# Reading the interface of a minibinder for pyridoxamine 5'-phosphate oxidase

The starting design is a 63-residue minibinder that rests two helices against pyridoxamine 5'-phosphate oxidase from Cytophagales. All structures and binding effects here are computed, not measured, and may be mistaken.

Target: MLRDLSPEVTDYILSNQFFGRIGCAANGQVLVLPVTYLYDGQAIYGQTREGAKTQLLRQNPAVCFEVDELCSPTCWRSVVVQGLYEELDGDDRLYAEQRLGPGRIAPYEAALADDAGSEHRKPLVVYRIRILSKTGRSEMKGDTNCLVSSPNQFGQSPAI

Starting design: NHRERRLEELMRRYQELYEEFQEFLEEFERKDRNGEEISEEMRQEFRSYNSQLRSLREQMRAL

Predicted complex (target, then binder):
């Protein structure tokens, strides 16, 4: 059964996941890229290297963010966020860095860094997505247990 | 050492709260599936669990 999720469950999914997708667009170019993130109950925070994503978001801060829990094509929950990208400095940056952890970026971004002109390597960009709206959807084909939370949610612990 | 002991304590608290929340979540989702009304008090309780779990995760990340 396809359903809209309650605000509470929508908020919980954002809180409980680490890895999502950021969609951005400017000047006829569109990118969708995987990112790690932290949701603090109010905003989505991330760190990234400068590149195509930050170039597009600096021109157009409108962003779509998506995260999900997938079990099968008929057993899943998904949250879509419409928001505004902001690069952080000062106290806002310190707040975000403390929660994100120093240098915590998606592993694939770390692997690409050496080919991106390391001579002019800059500090990571720390950013926030200010949430304008969030909506949750799910499909649960008769069997409601395939998305039941389990101890593997401890994969969000500091041990990772 | 102190850091490892603190982390173990936080992990124990997280597991206990997580288990309480899973029992609560089963009832919350059962009412929602069956079209039963969910009270504002119950919605506030949901948000409280979620907030507490977030806080514990942040404390563990800070170690």
């Amino acid at each position: 059964m396809l359903r809209d999720l309650s605000p509470e469950v929508t908020d919980y999914i954002l809180s409980n996941q680490f890895f999502g997708r950021i969609g951005c667009a400017a000047n006829g170019q569109v990118l969708v890229l995987p990112v790690t993130y932290l949701y603090d109950g109010q905003a989505i925070y991330g760190q990234t290297r400068e590149g195509a994503k930050t170039q597009l978001l600096r021109q157009n801060p409108a962003v779509c963010f998506e995260v999900d829990e997938l079990c099968s094509p008929t057993c899943w929950r998904s949250v879509v966020v419409q928001g505004l990208y902001e690069e952080l400095d000062g106290d806002d940056r310190l707040y975000a860095e403390q929660r994100l952890g120093p240098g915590r970026i998606a592993p694939y971004e770390a692997a690409l860094a050496d080919d991106a002109g390391s001579e002019h390597r800059k500090p990571l960009v720390v950013y926030r997505i200010r949430i304008l709206s969030k909506t949750g959807r799910s499909e649960m084909k008769g069997d409601t247990n395939c998305l039941v939370s389990s101890p593997n949610q401890f994969g969000q612990s500091p041990a990772i | 050492n102190h850091r490892e002991r603190r982390l173990e304590e936080l992990m124990r608290r997280y597991q206990e709260l997580y288990e309480e929340f899973q029992e609560f979540l089963e009832e919350f989702e059962r009412k929602d599936r069956n079209g039963e009304e969910i009270s504002e008090e119950m919605r506030q309780e949901f948000r409280s669990y979620n907030s507490q779990l977030r806080s514990l995760r942040e404390q563990m990340r800070a170690l």

The binder's first helix reaches the target's Arg3, Tyr12, Arg77 and Ser150. Its second runs along the target's helix from Glu8 to Ser15 and continues toward Arg99. Each variant changes the binder and is compared with the template, the best design so far.

## Asparagine 50 to aspartate

If this were the only difference, would binding stay the same? No, it is predicted to decrease. In the second helix, Asn50 hydrogen-bonds to the target's Asp11 and Ser15 and touches Tyr12. Aspartate, which yields no reliable pose, probably puts a repelling charge beside Asp11.

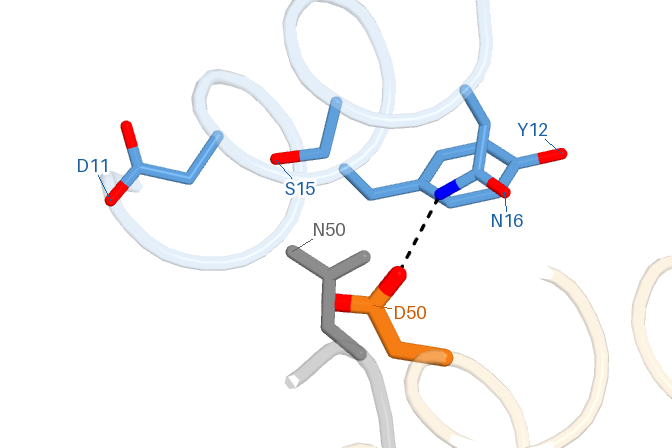
Asparagine 50 to aspartate near the target's Asp11, Tyr12 and Ser15, with the old side chain gray, the new orange and target residues blue. In every panel, a dashed line is a polar contact in that particular model; the discussion ignores those that don't recur across predictions.

## Leucine 7 to methionine, arginine 43 to lysine

Would binding suffer with this pair? Yes, badly, in the prediction. Leu7 only grazes the target's Pro158, whereas second-helix Arg43 lies against the target's Glu8 and forms a salt bridge. The variant's placement is uncertain. Lysine may keep the charge yet lose arginine's reach, though either change could be responsible.

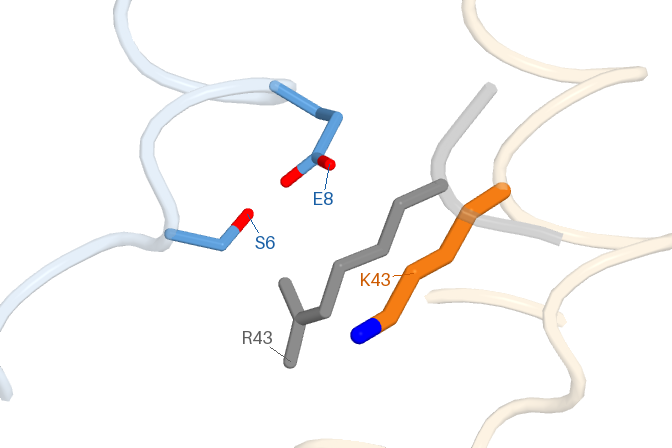
Arginine 43 to lysine beside the target's Ser6 and Glu8.

## Phenylalanine 46 to alanine, methionine 60 to histidine

Would these changes disrupt binding? Yes, the model expects severe disruption. Phe46 covers the target's Glu8, Val9 and Tyr12, and Met60 meets its Pro158. No convincing pose remains. Removing the ring plausibly leaves a gap, but histidine may contribute too.

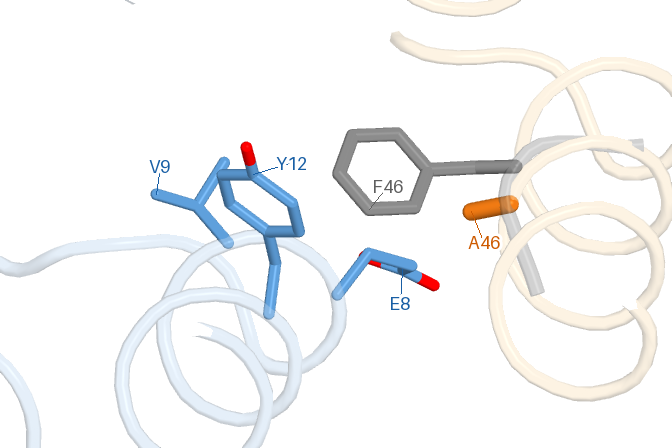
Phenylalanine 46 to alanine, overlaid on the template's pose, with the target's Glu8, Val9 and Tyr12.

## Glutamine 15 to isoleucine

Would skipping this variant mean missing a better binder? No, predicted binding declines. Gln15, in the first helix, has no lasting target contact, so the contacts do not explain why isoleucine leaves the pose in doubt.

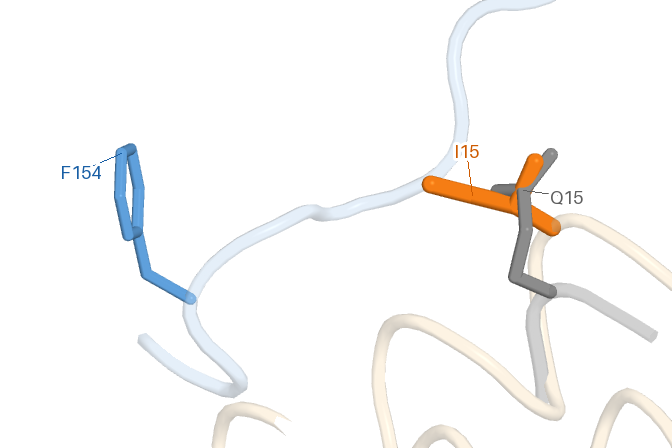
Glutamine 15 to isoleucine, with the target's Phe154.

## Glutamate 29 to threonine, arginine 61 to serine

Is this variant going to bind worse? Yes, far worse, by prediction. First-helix Glu29 forms a salt bridge with the target's Arg77, while Arg61 sits near a like charge, the target's Arg104. The complex becomes uncertain. Losing the bridge may outweigh any relief from repulsion, although the two effects are not separated.

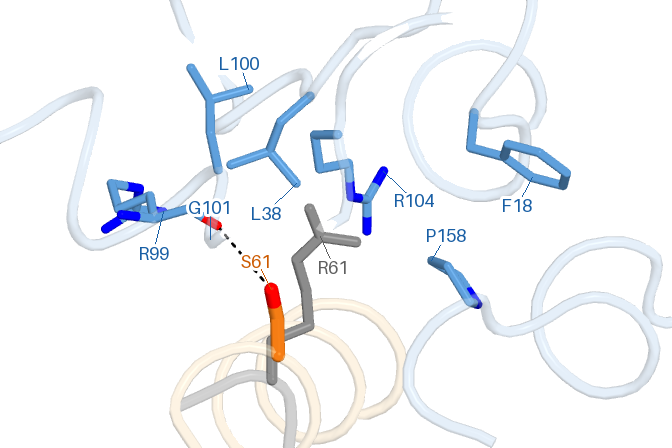
Arginine 61 to serine near the target's Arg99, Leu100 and Arg104.

## Arginine 43 to histidine

What is this likely to do to binding? It is predicted to diminish it sharply. Histidine is shorter and mostly uncharged, so it probably cannot replace the salt bridge to the target's Glu8. No dependable pose emerges.

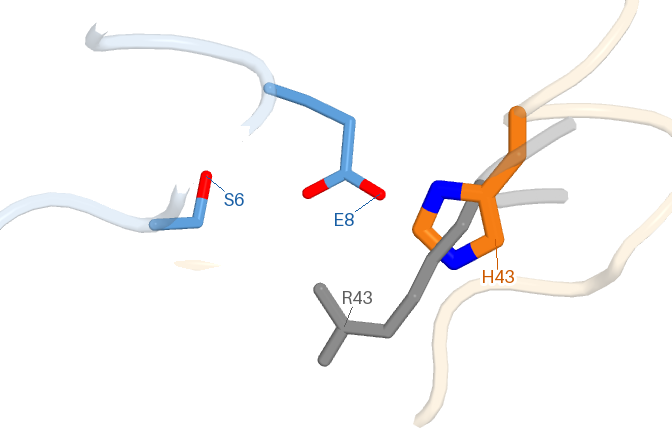
Arginine 43 to histidine beside the target's Ser6 and Glu8.

## Glutamine 15 to glutamate

With only this difference, would binding stay the same? Yes, roughly, as modelled. Neither side chain holds a steady target contact. Position 15 may simply prefer a polar, helix-friendly residue to branched isoleucine.

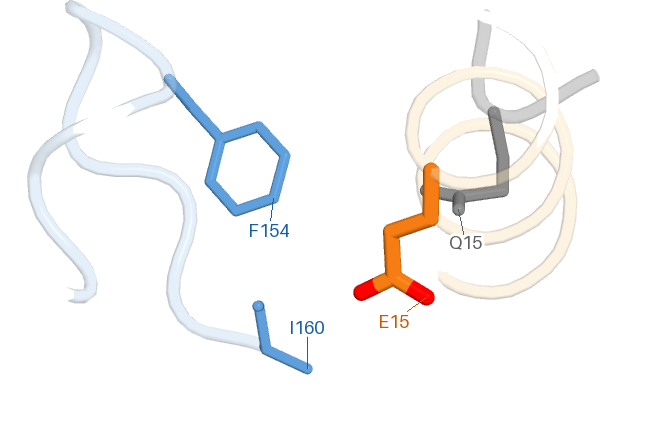
Glutamine 15 to glutamate, with the target's Phe154 and Ile160.

## Tyrosine 18 to aspartate, arginine 43 to asparagine

If both changes were made, would binding suffer? Yes, a large loss is predicted. First-helix Tyr18 rests on the target's Ser150 and hydrogen-bonds to its backbone. That ring and the charge facing the target's Glu8 disappear together, and the variant cannot be placed reliably. Either loss could matter.

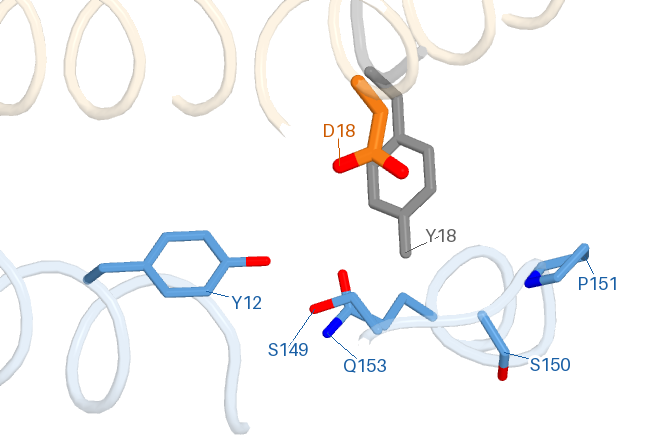
Tyrosine 18 to aspartate, overlaid on the template's pose, near the target's Ser149, Ser150 and Pro151.

## Arginine 57 to alanine

Would this disrupt binding? No, computed binding is about unchanged. The hydrogen bond from Arg57 to the target's Ser15 backbone goes, and the pose shifts. The binder's Arg43 loses its packing on the target's Glu8, Arg47 its bridge to Glu8, and Asn50 its bond to Asp11. New hydrogen bonds may compensate, from the binder's Tyr18 to the target's Glu69 and from Gln22 to the target's Tyr12 and Arg77.

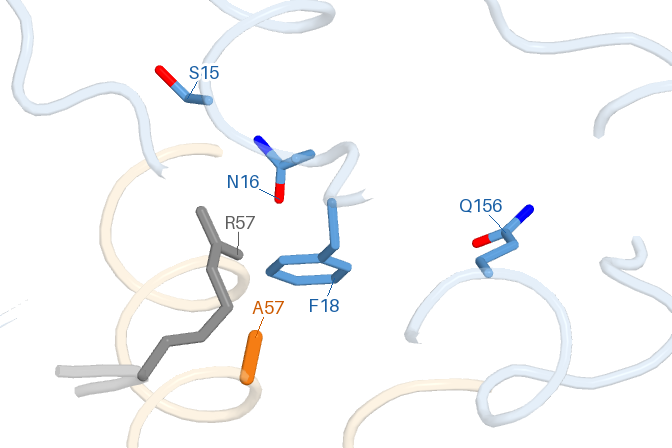
Arginine 57 to alanine near the target's Ser15 and Asn16.

## Tyrosine 18 to phenylalanine, arginine 54 to leucine

Would dropping this pair mean missing a better binder? No, binding is expected to decline. Phenylalanine lacks Tyr18's hydroxyl. Leucine cannot reproduce Arg54's salt bridge to the target's Asp11 or hydrogen bond to Ser15, and may not reach Asp40 and Gly41. The pose is unresolved, and neither change is isolated.

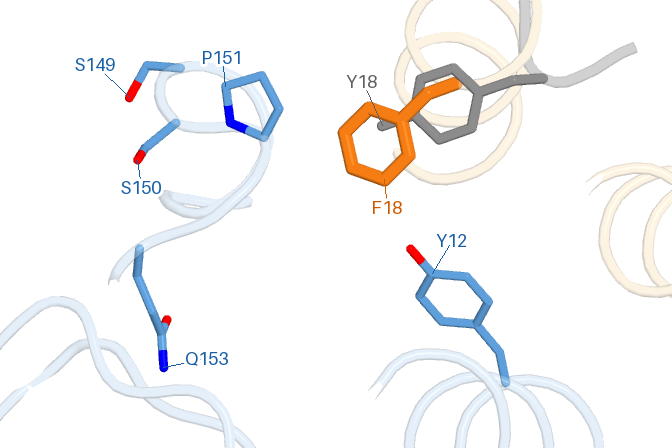
Tyrosine 18 to phenylalanine near the target's Tyr12, Ser150 and Pro151.

## Glutamate 58 to tyrosine

Will this variant bind worse? No, about equally, the model suggests. Late in the second helix, Glu58 forms a salt bridge with the target's Arg99. Tyrosine leans on that arginine instead, and the binder's Met60 and Arg61 gain contact with the target's Phe154. The bridge appears replaceable.

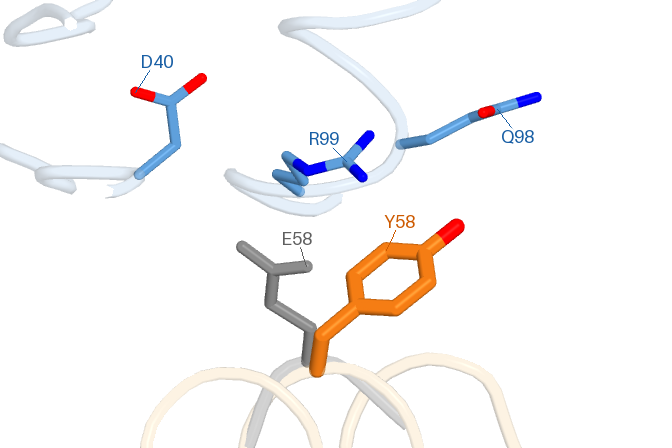
Glutamate 58 to tyrosine near the target's Asp40 and Arg99.

## Phenylalanine 46 to lysine

What is the likely effect on binding? A steep predicted drop. A flexible, charged chain is probably a poor substitute for a flat ring against the target's Glu8, Val9 and Tyr12, and no credible pose is found.

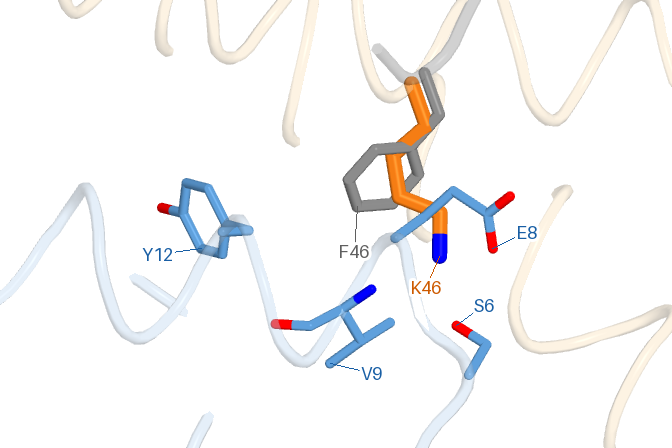
Phenylalanine 46 to lysine, overlaid on the template's pose, with the target's Glu8, Val9 and Tyr12.

## Arginine 43 to leucine

If nothing else differed, would binding stay the same? No, it is predicted to fall. Leucine could offer the target's Glu8 packing but no salt bridge, and the pose is doubtful. Every replacement here has fared worse, suggesting that both arginine's length and its charge matter.

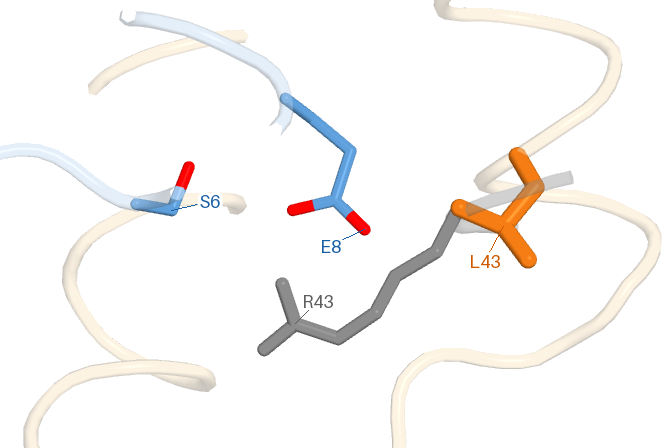
Arginine 43 to leucine beside the target's Ser6 and Glu8.

## Glutamate 58 to leucine

Would binding suffer from this change? No, modelled binding improves. Leucine gives up the bridge to the target's Arg99 and nestles against its Leu38 and Asp40. Tyrosine also removed the negative charge without a gain, so this nonpolar fit is the likelier explanation. This variant becomes the template.

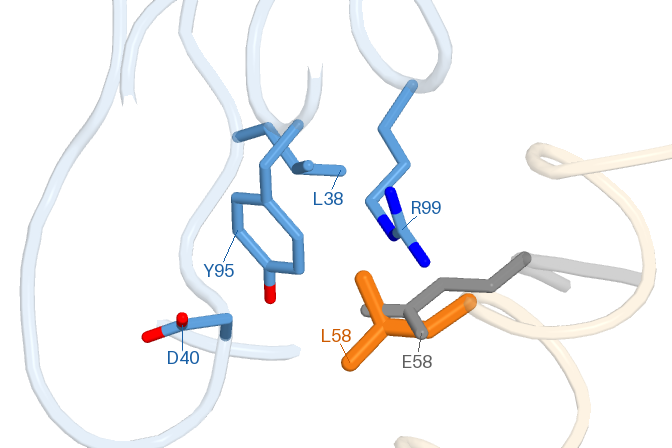
Glutamate 58 to leucine among the target's Leu38, Asp40 and Arg99.

## Tyrosine 18 to phenylalanine, asparagine 34 to serine

Would this pair disrupt binding? No, it looks undisturbed in the prediction. In this template Tyr18 merely brushes the target's Ser149, and phenylalanine settles against it. Position 34 makes no steady contact either way. This hints that Arg54 was the costlier loss earlier, though the template differs.

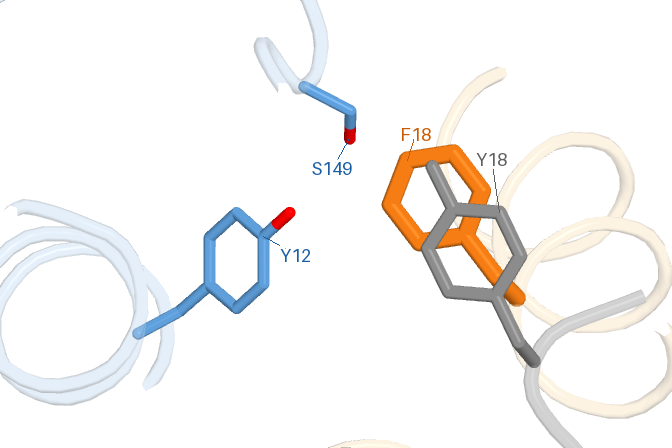
Tyrosine 18 to phenylalanine near the target's Tyr12 and Ser149.

## Leucine 25 to lysine, phenylalanine 46 to tyrosine

Would passing over this pair mean missing a better binder? Yes, it is predicted to bind far better. First-helix Leu25 had no steady contact, but lysine lies against the target's Tyr12, despite the like charge of nearby Arg77. Tyr46 keeps the ring's contacts with the target's Glu8, Val9 and Tyr12. The binder's Tyr18 gains packing on the target's Ser150 and Pro151, and Glu29 on Val9.

Fuller coverage of Tyr12 may explain the gain, but neither change can be credited alone. Both join Leu58 in the new template.

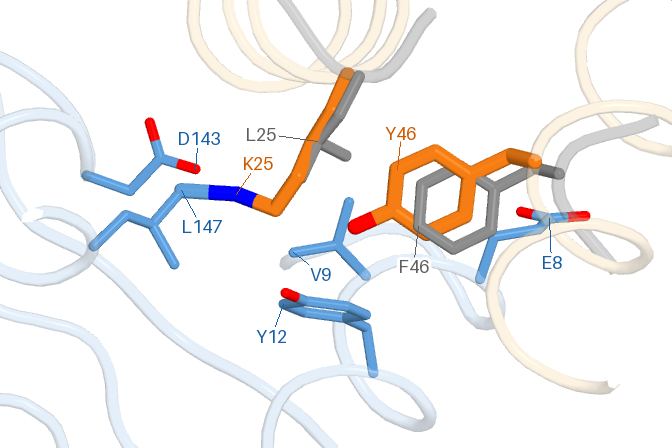
Leucine 25 to lysine and phenylalanine 46 to tyrosine around the target's Glu8, Val9 and Tyr12.

## Glutamate 29 to glutamine

Is this variant going to bind worse? Yes, much worse, as computed. Glu29 touches the target's Val9 and pairs with its Arg77. Glutamine has nearly the same shape yet gives no trustworthy pose, which points to the negative charge as the important feature.

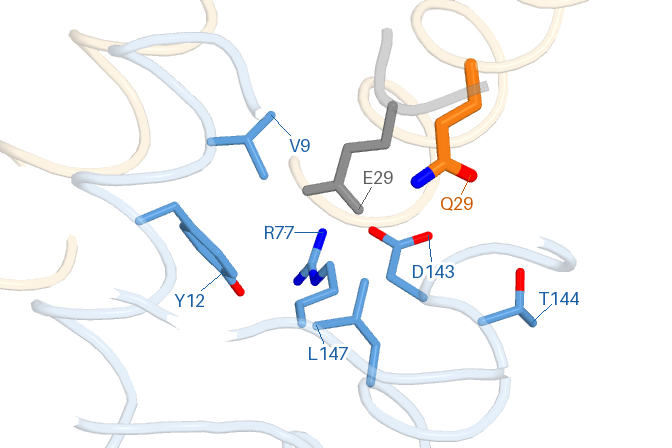
Glutamate 29 to glutamine, overlaid on the template's pose, near the target's Val9 and Arg77.

## Glutamate 29 to lysine, arginine 61 to glutamate

What are these reversals likely to do? Weaken predicted binding greatly. Lysine would presumably repel the target's Arg77. Glutamate might suit the target's Arg104, but Arg61 now touches the target's Arg99 and hydrogen-bonds to the backbone there and at Leu100. The variant's position is unclear, and both changes may contribute.

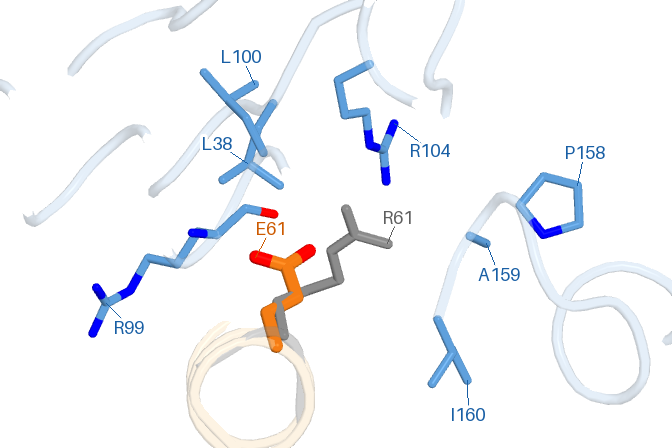
Arginine 61 to glutamate, overlaid on the template's pose, near the target's Arg99, Leu100 and Arg104.

## Alanine 62 to proline

With this difference alone, would binding stay the same? Yes, approximately, in the model. The residue's backbone hydrogen bond moves from the target's Gln98 to Arg104, which also bonds to the binder's Arg61 backbone. The binder's Arg54 and Arg57 gain packing on the target's Ser15 and Asn16 respectively, while Asp32 loses contact with Val9. Proline is probably tolerated because the helix ends here. The template is unchanged.

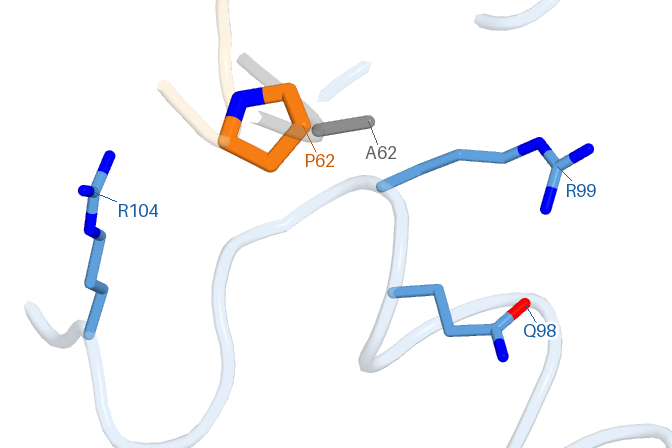
Alanine 62 to proline, with the old binder overlaid on the new pose, near the target's Gln98, Arg99 and Arg104.

## What this target wants

The best design carries Lys25, Tyr46 and Leu58. It has a confidently modelled interface and is predicted to bind far better than the start.

Final design: NHRERRLEELMRRYQELYEEFQEFKEEFERKDRNGEEISEEMRQEYRSYNSQLRSLRLQMRAL

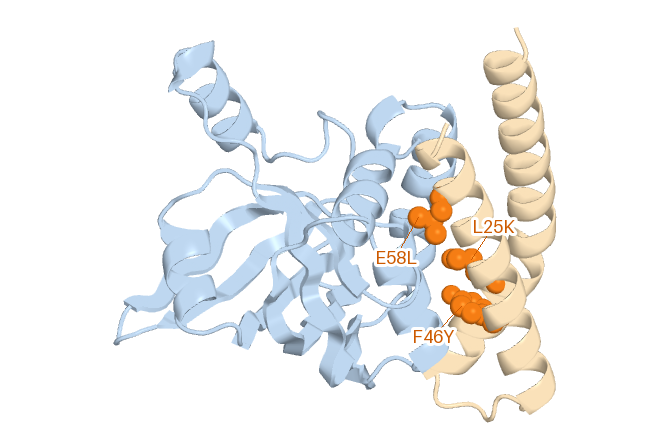
The final complex, with the target pale blue, the binder pale orange and side chains that differ from the start as orange spheres.

The predictions favor covering the target's Glu8, Val9 and Tyr12 with an aromatic ring at binder position 46, best seen as tyrosine together with Lys25. Around that patch they favor arginine at 43 for the target's Glu8, glutamate at 29 for its Arg77, and neutral asparagine at 50 beside its Asp11. Arg54 also looks worth keeping, though it was never changed alone. At 58, they prefer leucine against the target's Leu38 to a salt bridge.

Modelled binding tolerates glutamate at 15, phenylalanine at 18 with serine at 34, alanine at 57 and proline at 62. The predictions argue against isoleucine at 15, an acid at 50, losing the ring at 46, replacing Arg43, or removing the negative charge at 29.